Interviewer: The target is a DUF4367 domain-containing protein from Tissierellales, possibly just one domain of it.

Target sequence: MKKYLLMLMIFIMVFTFTGCKSSTSRDNSIETSKDYIQYENDTYNFSLQLPKSWEGKYYIEEVNNELYFYHKNDLDDGRKIELFTLHISNTKEEWEELQKQYEDICLIDKIYEDEQGIISITYPTDVPYGDDEKEYCEEYNKMEDDISNIQKSIDRIK

Starting minibinder: SPLEDEFDRIMEDYRNNTDSPEYGERLRVLLHKVLAELDALEAAGAAGSPYGLRIQYLLRQVRHNLYEYVPRARANQ

Backbone model:
């Protein structure tokens, strides 16, 4: 019984990122890319689809084997507000080491795996905006709801 | 509290030398101390006490700083 509160807190964090929304990328849709924003990464040979509603609201930084997706804002304090981070592991050993590095810190989910490697996702461990930043907070929360569909859209380019 | 004081010292040392090789290990040691303290508070039914809430907040701070650090540690390897 006493461990339910800690498990529930962890489950709530995971649950907010596990929403099940339909993805169209797996079906080789005949619809044009204009229904979504196509992101392609030639270095790691994968693509993903962002909702059109994200246009002008995000930016990406690639550092080593990580892709940081940030919420765009005009705050004058220089804060970078993370939505999620994709991690590329080229081998199972690299993936296992990455899992160890995040142990007890946050959840890391394997979201794509094939012979070319493993793609995993982490989410920020901090609240993104305070109560006095309502417009950004509301926009961020709507974008957060999209992440499960974005990760389901991941596929190899070729 | 001793755990909060330890966190403050780690963060102060890091602000004074962001290349400190010990930063990540010191935070990991503190993380495990904080987790053990929360387990003890929960077993005593005191996790919701004023002290327990401060330690829960400390856990979030430690986890956040380790989260920010992990990619940098890998880049230095």
């Amino acid at each position: 019984m006493k461990k339910y509160l800690l498990m529930l807190m962890i489950f709530i964090m995971v649950f907010t990122f596990t929403g099940c929304k339909s993805s169209t990328s797996r079906d080789n849709s005949i619809e044009t890319s204009k229904d979504y924003i196509q992101y392609e990464n030639d270095t790691y040979n994968f693509s993903l689809q962002l909702p059109k509603s994200w246009e002008g609201k995000y930016y990406i930084e690639e550092v080593n084997n990580e892709l940081y997706f940030y919420h765009k804002n005009d705050l004058d304090d220089g804060r970078k507000i993370e939505l999620f981070t994709l991690h590329i592991s080229n081998t199972k050993e690299e993936w296992e080491e990455l899992q160890k590095q995040y142990e007890d810190i946050c959840l890391i989910d394997k979201i794509y795996e094939d012979e070319q490697g493993i793609i995993s996702i982490t989410y920020p461990t901090d609240v993104p905006y305070g109560d006095d930043e309502k417009e950004y907070c509301e926009e961020y929360n709507k974008m957060e709801d999209d992440i499960s569909n974005i990760q389901k859209s991941i596929d190899r380019i070729k | 509290s001793p755990l909060e004081d330890e966190f403050d010292r780690i963060m102060e040392d890091y602000r004074n030398n962001t290349d400190s090789p010990e930063y990540g290990e010191r935070l990991r040691v503190l993380l495990h101390k904080v987790l053990a303290e929360l387990d003890a508070l929960e077993a005593a039914g005191a996790a919701g006490s004023p002290y327990g809430l401060r330690i829960q907040y400390l856990l979030r701070q430690v986890r956040h700083n380790l989260y920010e650090y992990v990619p940098r540690a890998r880049a230095n390897q």

Designer: The structures and binding effects we discuss, however plausible, are computed rather than measured.

Interviewer: Would you expect H64Y+V70T to help the binder engage the target?

Designer: No, it should hinder engagement. In the binder's third helix, H64 hydrogen-bonds to target T125 and rests against D126, while tyrosine only grazes them. Binder V70 packs against target Q101 and Y102, but the more polar threonine keeps only Y102. The pose shifts, and either mutation could be responsible.

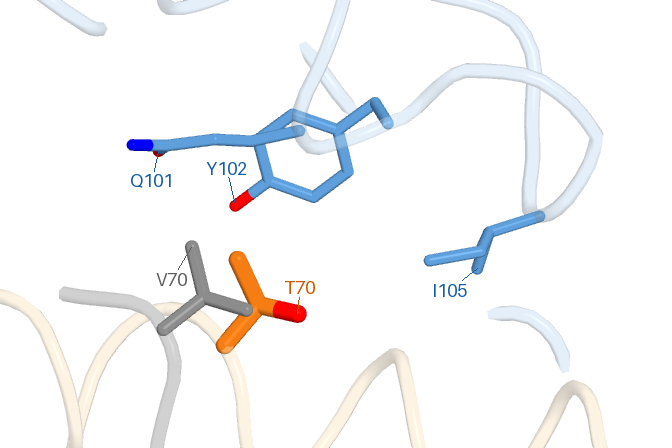
V70T near target Q101, Y102 and I105, with the old side chain gray, the new one orange and target residues blue. Each close-up shows one of several predicted models, with close polar atoms joined by dashes; the text goes by what most predictions agree on, which may be fewer bonds.

Interviewer: Does L66R+A75Q improve binding over the parent sequence?

Designer: No, predicted binding declines sharply, with no reliable pose. In the third helix, L66 covers target I105, and A75 just brushes target N64. Putting a charge against isoleucine may be costly, though this step cannot separate the mutations.

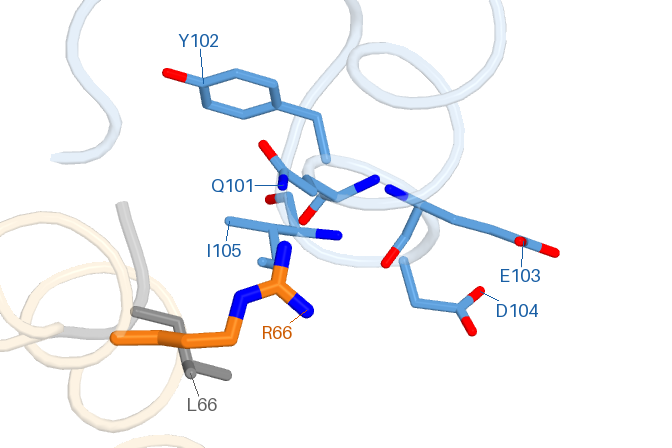
L66R overlaid on the parent pose, beside target Q101 through I105.

Interviewer: Does H64N+L66I reduce affinity?

Designer: Yes, predicted affinity drops steeply, and the binder's placement becomes uncertain. The shorter asparagine may not reach target T125, and isoleucine, branched near the backbone, may fit target I105 less well than leucine.

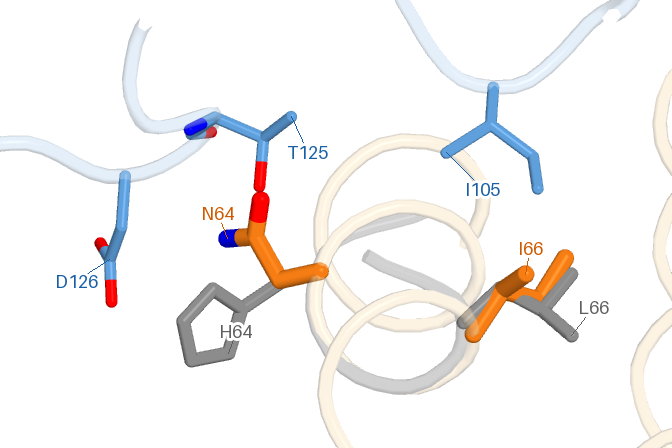
H64N+L66I overlaid on the parent pose, with target I105, T125 and D126.

Interviewer: Would N65R bind better or worse than the parent sequence?

Designer: Better, by prediction, so it becomes the parent sequence. Neither residue at this third-helix position touches the target consistently, so contacts don't explain the gain. Arginine may stabilize the helix or complement the acidic target from a distance.

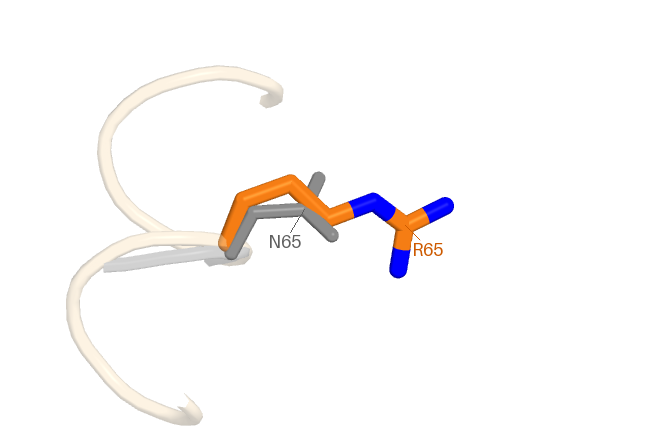
N65R, with no target residue close enough to draw.

Interviewer: Is R63K+L66I an improvement or a regression?

Designer: A large predicted regression, without a dependable pose. Binder R63, in the third helix, hydrogen-bonds to the backbone of target D104 and packs against I105. Lysine keeps the charge but changes the geometry. L66I also appeared in an earlier loss, making it a suspect, though not an isolated cause.

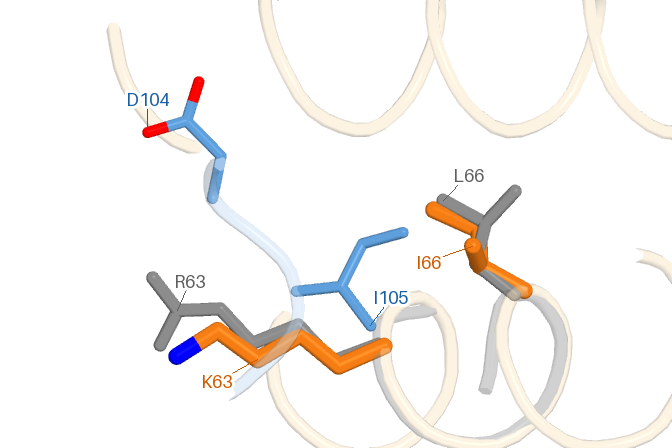
R63K+L66I overlaid on the parent pose, with target D104 and I105.

Interviewer: Should Y67F+R74A help engagement?

Designer: No, it should hinder it severely, and no convincing pose emerges. Binder Y67 nestles among target Y102, C106 and T122 through T125, hydrogen-bonding to E82, T122 and the Y123 backbone. Further along the helix, R74 forms a salt bridge with target E66 and lies against L98 and Q101. Losing the hydroxyl and the arginine together probably removes too much polar anchoring.

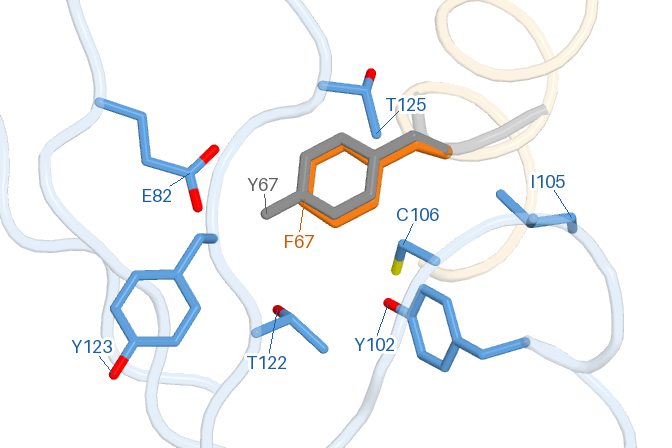
Y67F overlaid on the parent pose, amid target E82, Y102, C106 and T122.

Interviewer: Does R63Q improve on the parent sequence?

Designer: No, predicted binding is on a par, and the parent sequence stays. Glutamine preserves both the bond to the target's D104 backbone and the packing on I105, although binder Y67 stops packing against target T122. Position 63 apparently needs a suitably shaped hydrogen-bond donor more than a charge.

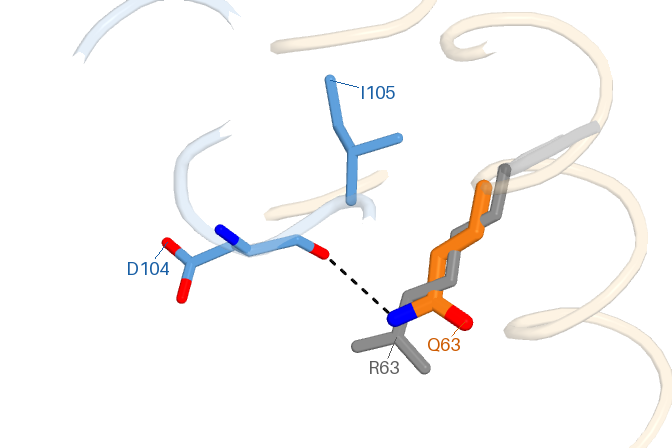
R63Q beside target D104 and I105.

Interviewer: Does R63E+Y67D reduce affinity?

Designer: Yes, greatly in the prediction, leaving no trustworthy pose. Glutamate cannot donate the bond to the target's D104 backbone, and aspartate gives up the ring's broad packing. Both also bring negative charge toward acidic target residues, D104 and E82, which probably repel them.

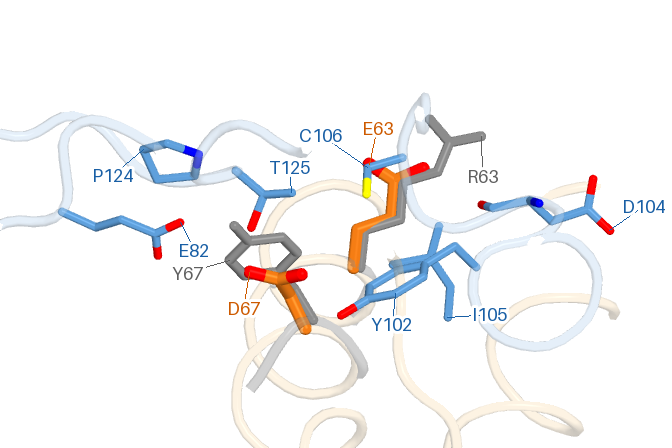
R63E+Y67D overlaid on the parent pose, near target E82, Y102, D104 and I105.

Interviewer: Would H32Q bind better or worse?

Designer: Far worse, according to the model, which cannot place it confidently. Binder H32, in the second helix, only skims target D104, and so faint a contact doesn't explain the loss.

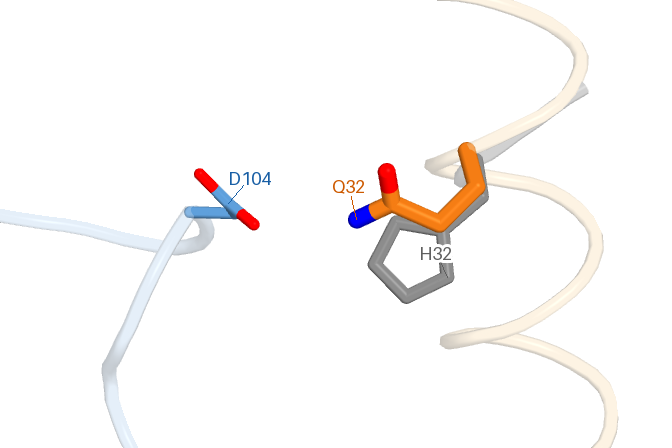
H32Q overlaid on the parent pose, beside target D104.

Interviewer: Is R28E+R63S an improvement or a regression?

Designer: A major predicted regression, with the pose unresolved. R28, in the binder's second helix, hydrogen-bonds to the backbone of target Q101. Glutamate cannot donate that bond, and serine at 63 is probably too short to reach target D104, so both backbone attachments may be gone.

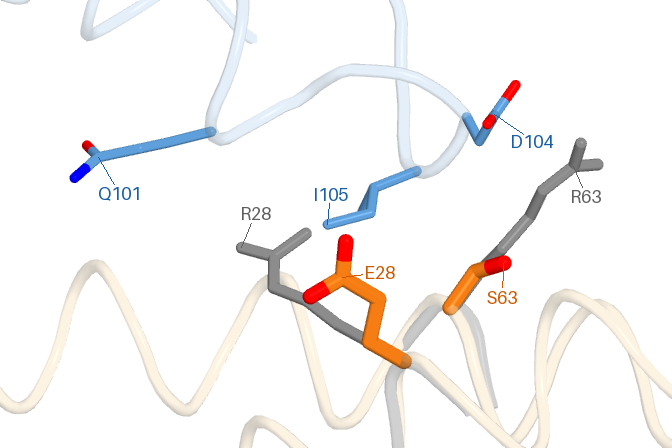
R28E+R63S overlaid on the parent pose, with target Q101, D104 and I105.

Interviewer: Would you expect V70S to help engagement?

Designer: No, it should hinder it badly, and the pose becomes unreliable. Small, polar serine offers little of valine's surface for packing against target Q101 and Y102. Consistent with the earlier threonine variant, this suggests a preference for nonpolar bulk here.

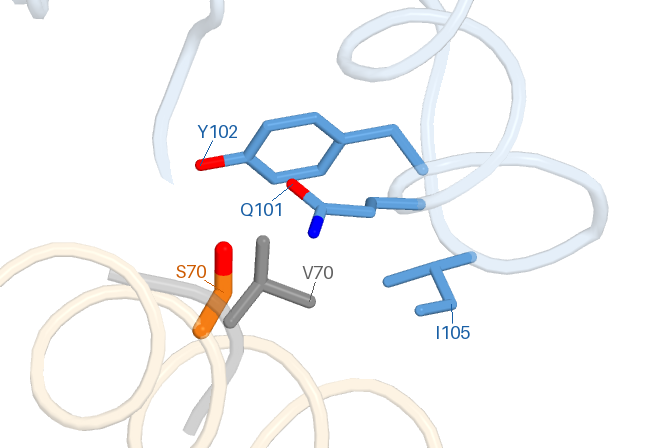
V70S overlaid on the parent pose, with target Q101, Y102 and I105.

Interviewer: Does L31Y improve binding?

Designer: No, computed binding declines steeply, with no settled placement. L31, in the binder's second helix, packs against target D104. Tyrosine's larger, rigid ring may crowd that target loop or disturb the binder's own helices.

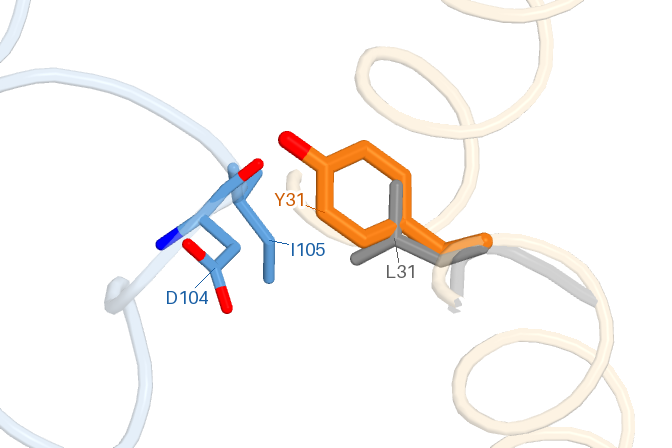
L31Y overlaid on the parent pose, beside target D104 and I105.

Interviewer: Does P71R+A73D reduce affinity?

Designer: No, it raises predicted affinity, and both mutations join N65R in the parent sequence. In the third helix, P71 only grazes the target, whereas arginine packs against target Y68, hydrogen-bonds to Y70 and forms a salt bridge with E82. Binder A73 has no lasting contact, and aspartate merely brushes target Q101.

The pose shifts: binder R74 gains hydrogen bonds to target N64 and Q101 and packing on E66, while binder Y67 loses target T122. The new arginine contacts seem the likeliest cause, and removing proline may regularize the helix, but neither mutation appears alone.

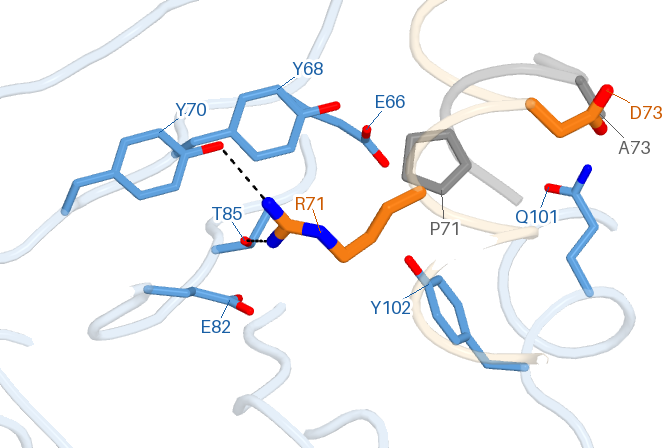
P71R+A73D with target E66, Y68, Y70, E82 and Q101.

Interviewer: Would H32K+E42P bind better or worse?

Designer: Neither; it is predicted to bind about the same, so the parent sequence stands. In the second helix, lysine loses H32's faint touch on target D104, and position 42 has no stable contact before or after. Histidine is apparently dispensable here, leaving the H32Q result unexplained.

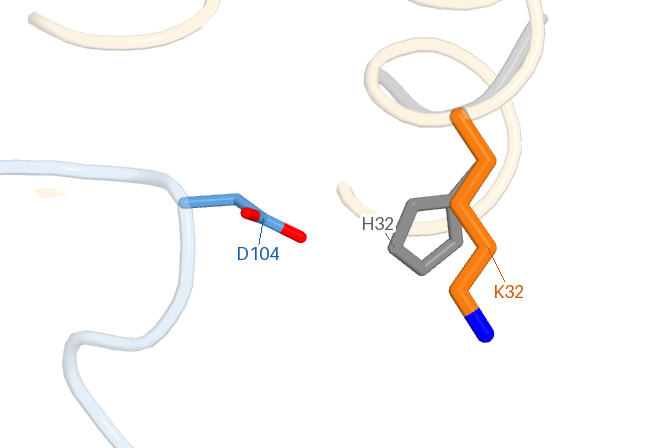
H32K near target D104.

Interviewer: Is R60E+L66K an improvement or a regression?

Designer: A large regression in predicted binding. Binder R60, in the third helix, has no persistent contact, while glutamate meets target L8. Lysine at 66 still packs against target I105. However, the pose shifts, bringing binder L38 onto target Y4 and breaking binder R28's bond to the Q101 backbone. The new contacts near the target's N-terminus apparently don't compensate.

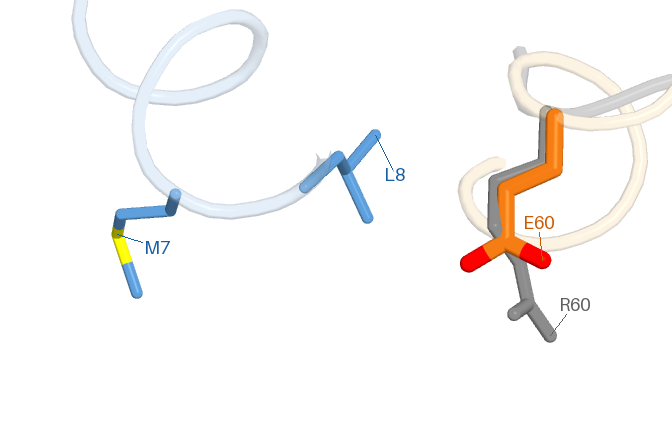
R60E beside target M7 and L8.

Interviewer: Should L31A help engagement?

Designer: No, it should hinder it greatly. Alanine loses leucine's contact with target D104. Binder H32 now bonds to D104 and binder Y67 gains target I105, but binder L35 loses D104 and V70 loses target Q101. With tyrosine also disfavored, position 31 seems to need leucine's size and shape.

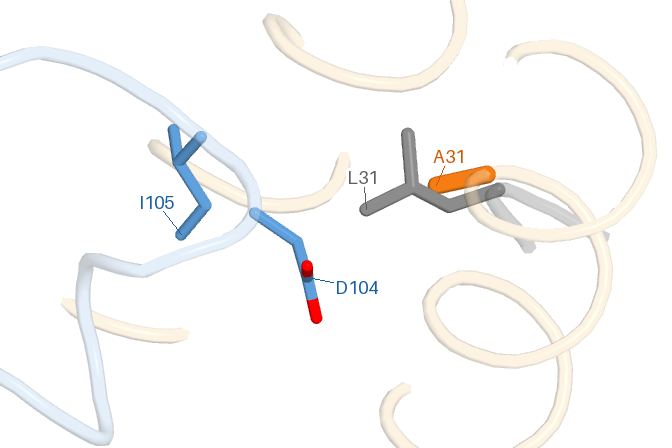
L31A beside target D104 and I105.

Interviewer: Does R28F+L31F improve binding?

Designer: No, modelled binding falls a long way. Phenylalanine at 28 loses the bond to the target's Q101 backbone. At 31 it still packs against target D104, which binder H32 gains and L35 loses. Binder R63 adds contacts with the target's I105 backbone and T125, apparently too little to offset the missing bond or the bulkier ring.

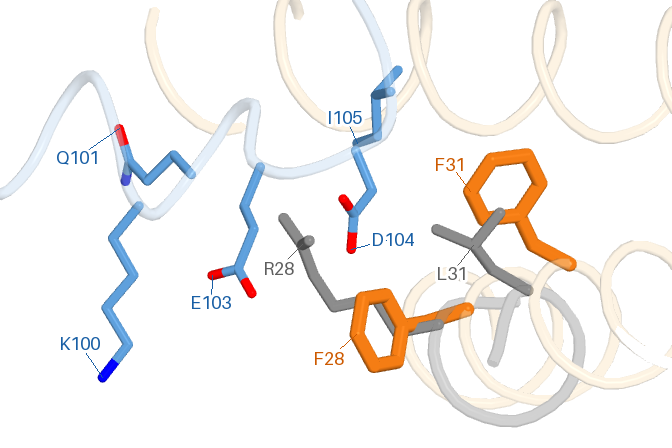
R28F+L31F near target Q101, D104 and I105.

Interviewer: Does H64Q+R71F reduce affinity?

Designer: Yes, predicted affinity is much lower. Glutamine keeps H64's contacts and adds a bond to the target's D126 backbone. Phenylalanine still packs against target Y68 but loses the bond to Y70 and the E82 salt bridge. Elsewhere, binder R60 pairs with target D126, Y67 regains target T122, and V70 loses target Q101. Losing arginine's polar contacts probably outweighs the gains, though the mutations aren't separated.

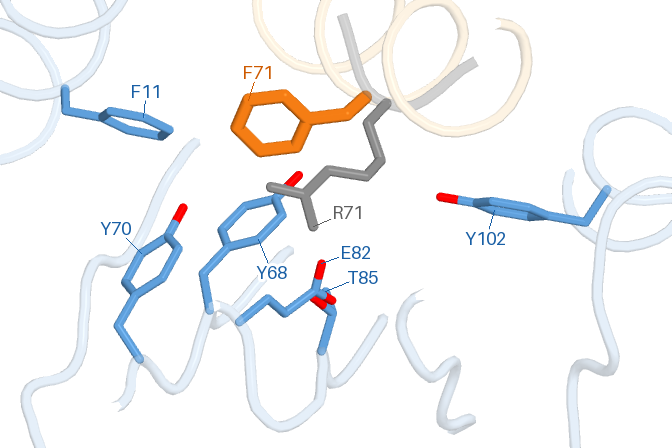
R71F among target Y68, Y70, E82 and Y102.

Interviewer: Would R60Y+Y67M bind better or worse?

Designer: Worse, by prediction. Tyrosine at 60 gains packing on target T125. Methionine packs against target Y102, I105, C106 and T125 but lacks Y67's bonds to E82 and the Y123 backbone. Binder R71 trades its bond to target Y70 for bonds to Y102 and T122. Nonpolar packing seems to replace only part of what Y67 provides.

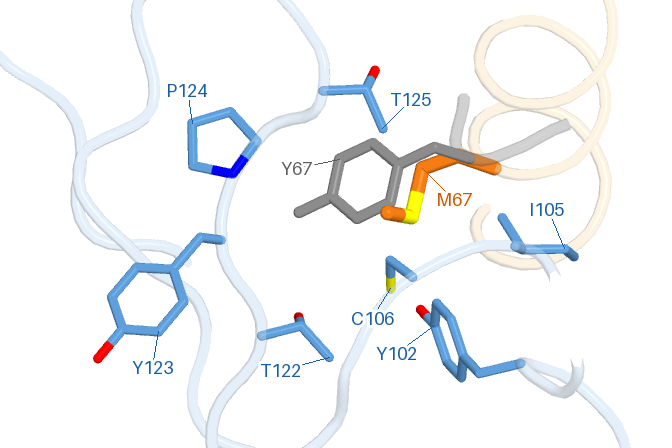
Y67M among target Y102, I105, C106 and T125.

Interviewer: Which design comes out best overall?

Designer: The one carrying N65R+P71R+A73D. It is predicted to bind far better than the start, with a confidently modelled interface.

Final sequence: SPLEDEFDRIMEDYRNNTDSPEYGERLRVLLHKVLAELDALEAAGAAGSPYGLRIQYLLRQVRHRLYEYVRRDRANQ

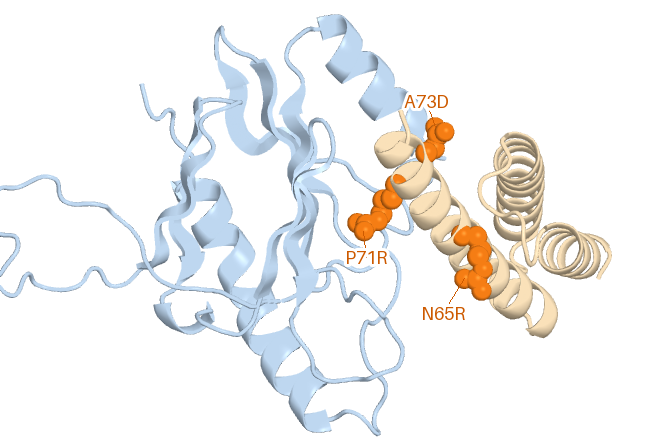
The final complex, with the target pale blue, the binder pale orange and side chains that differ from the start as orange spheres.

Interviewer: What does this target want from a binder?

Designer: The predictions favor a third helix with tyrosine at 67, both packing and hydrogen-bonding, and arginines at 71 and 74 facing target E82 and E66. Nonpolar L66 and V70 cover target I105 and Y102. Hydrogen bonds come from histidine at 64 to target T125, and arginine or glutamine at 63 to the D104 backbone. Arginine at 65 is favored without a clear contact.

In the second helix, they favor R28 bonding to the target's Q101 backbone, with leucines at 31 and 35 against D104. They argue against much smaller or aromatic residues at 31, serine at 70 and glutamine at 32. Less certainly, because the mutations came in pairs, they disfavor replacing L66, removing the arginine at 71 or 74, and placing acidic residues at 28, 63 or 67.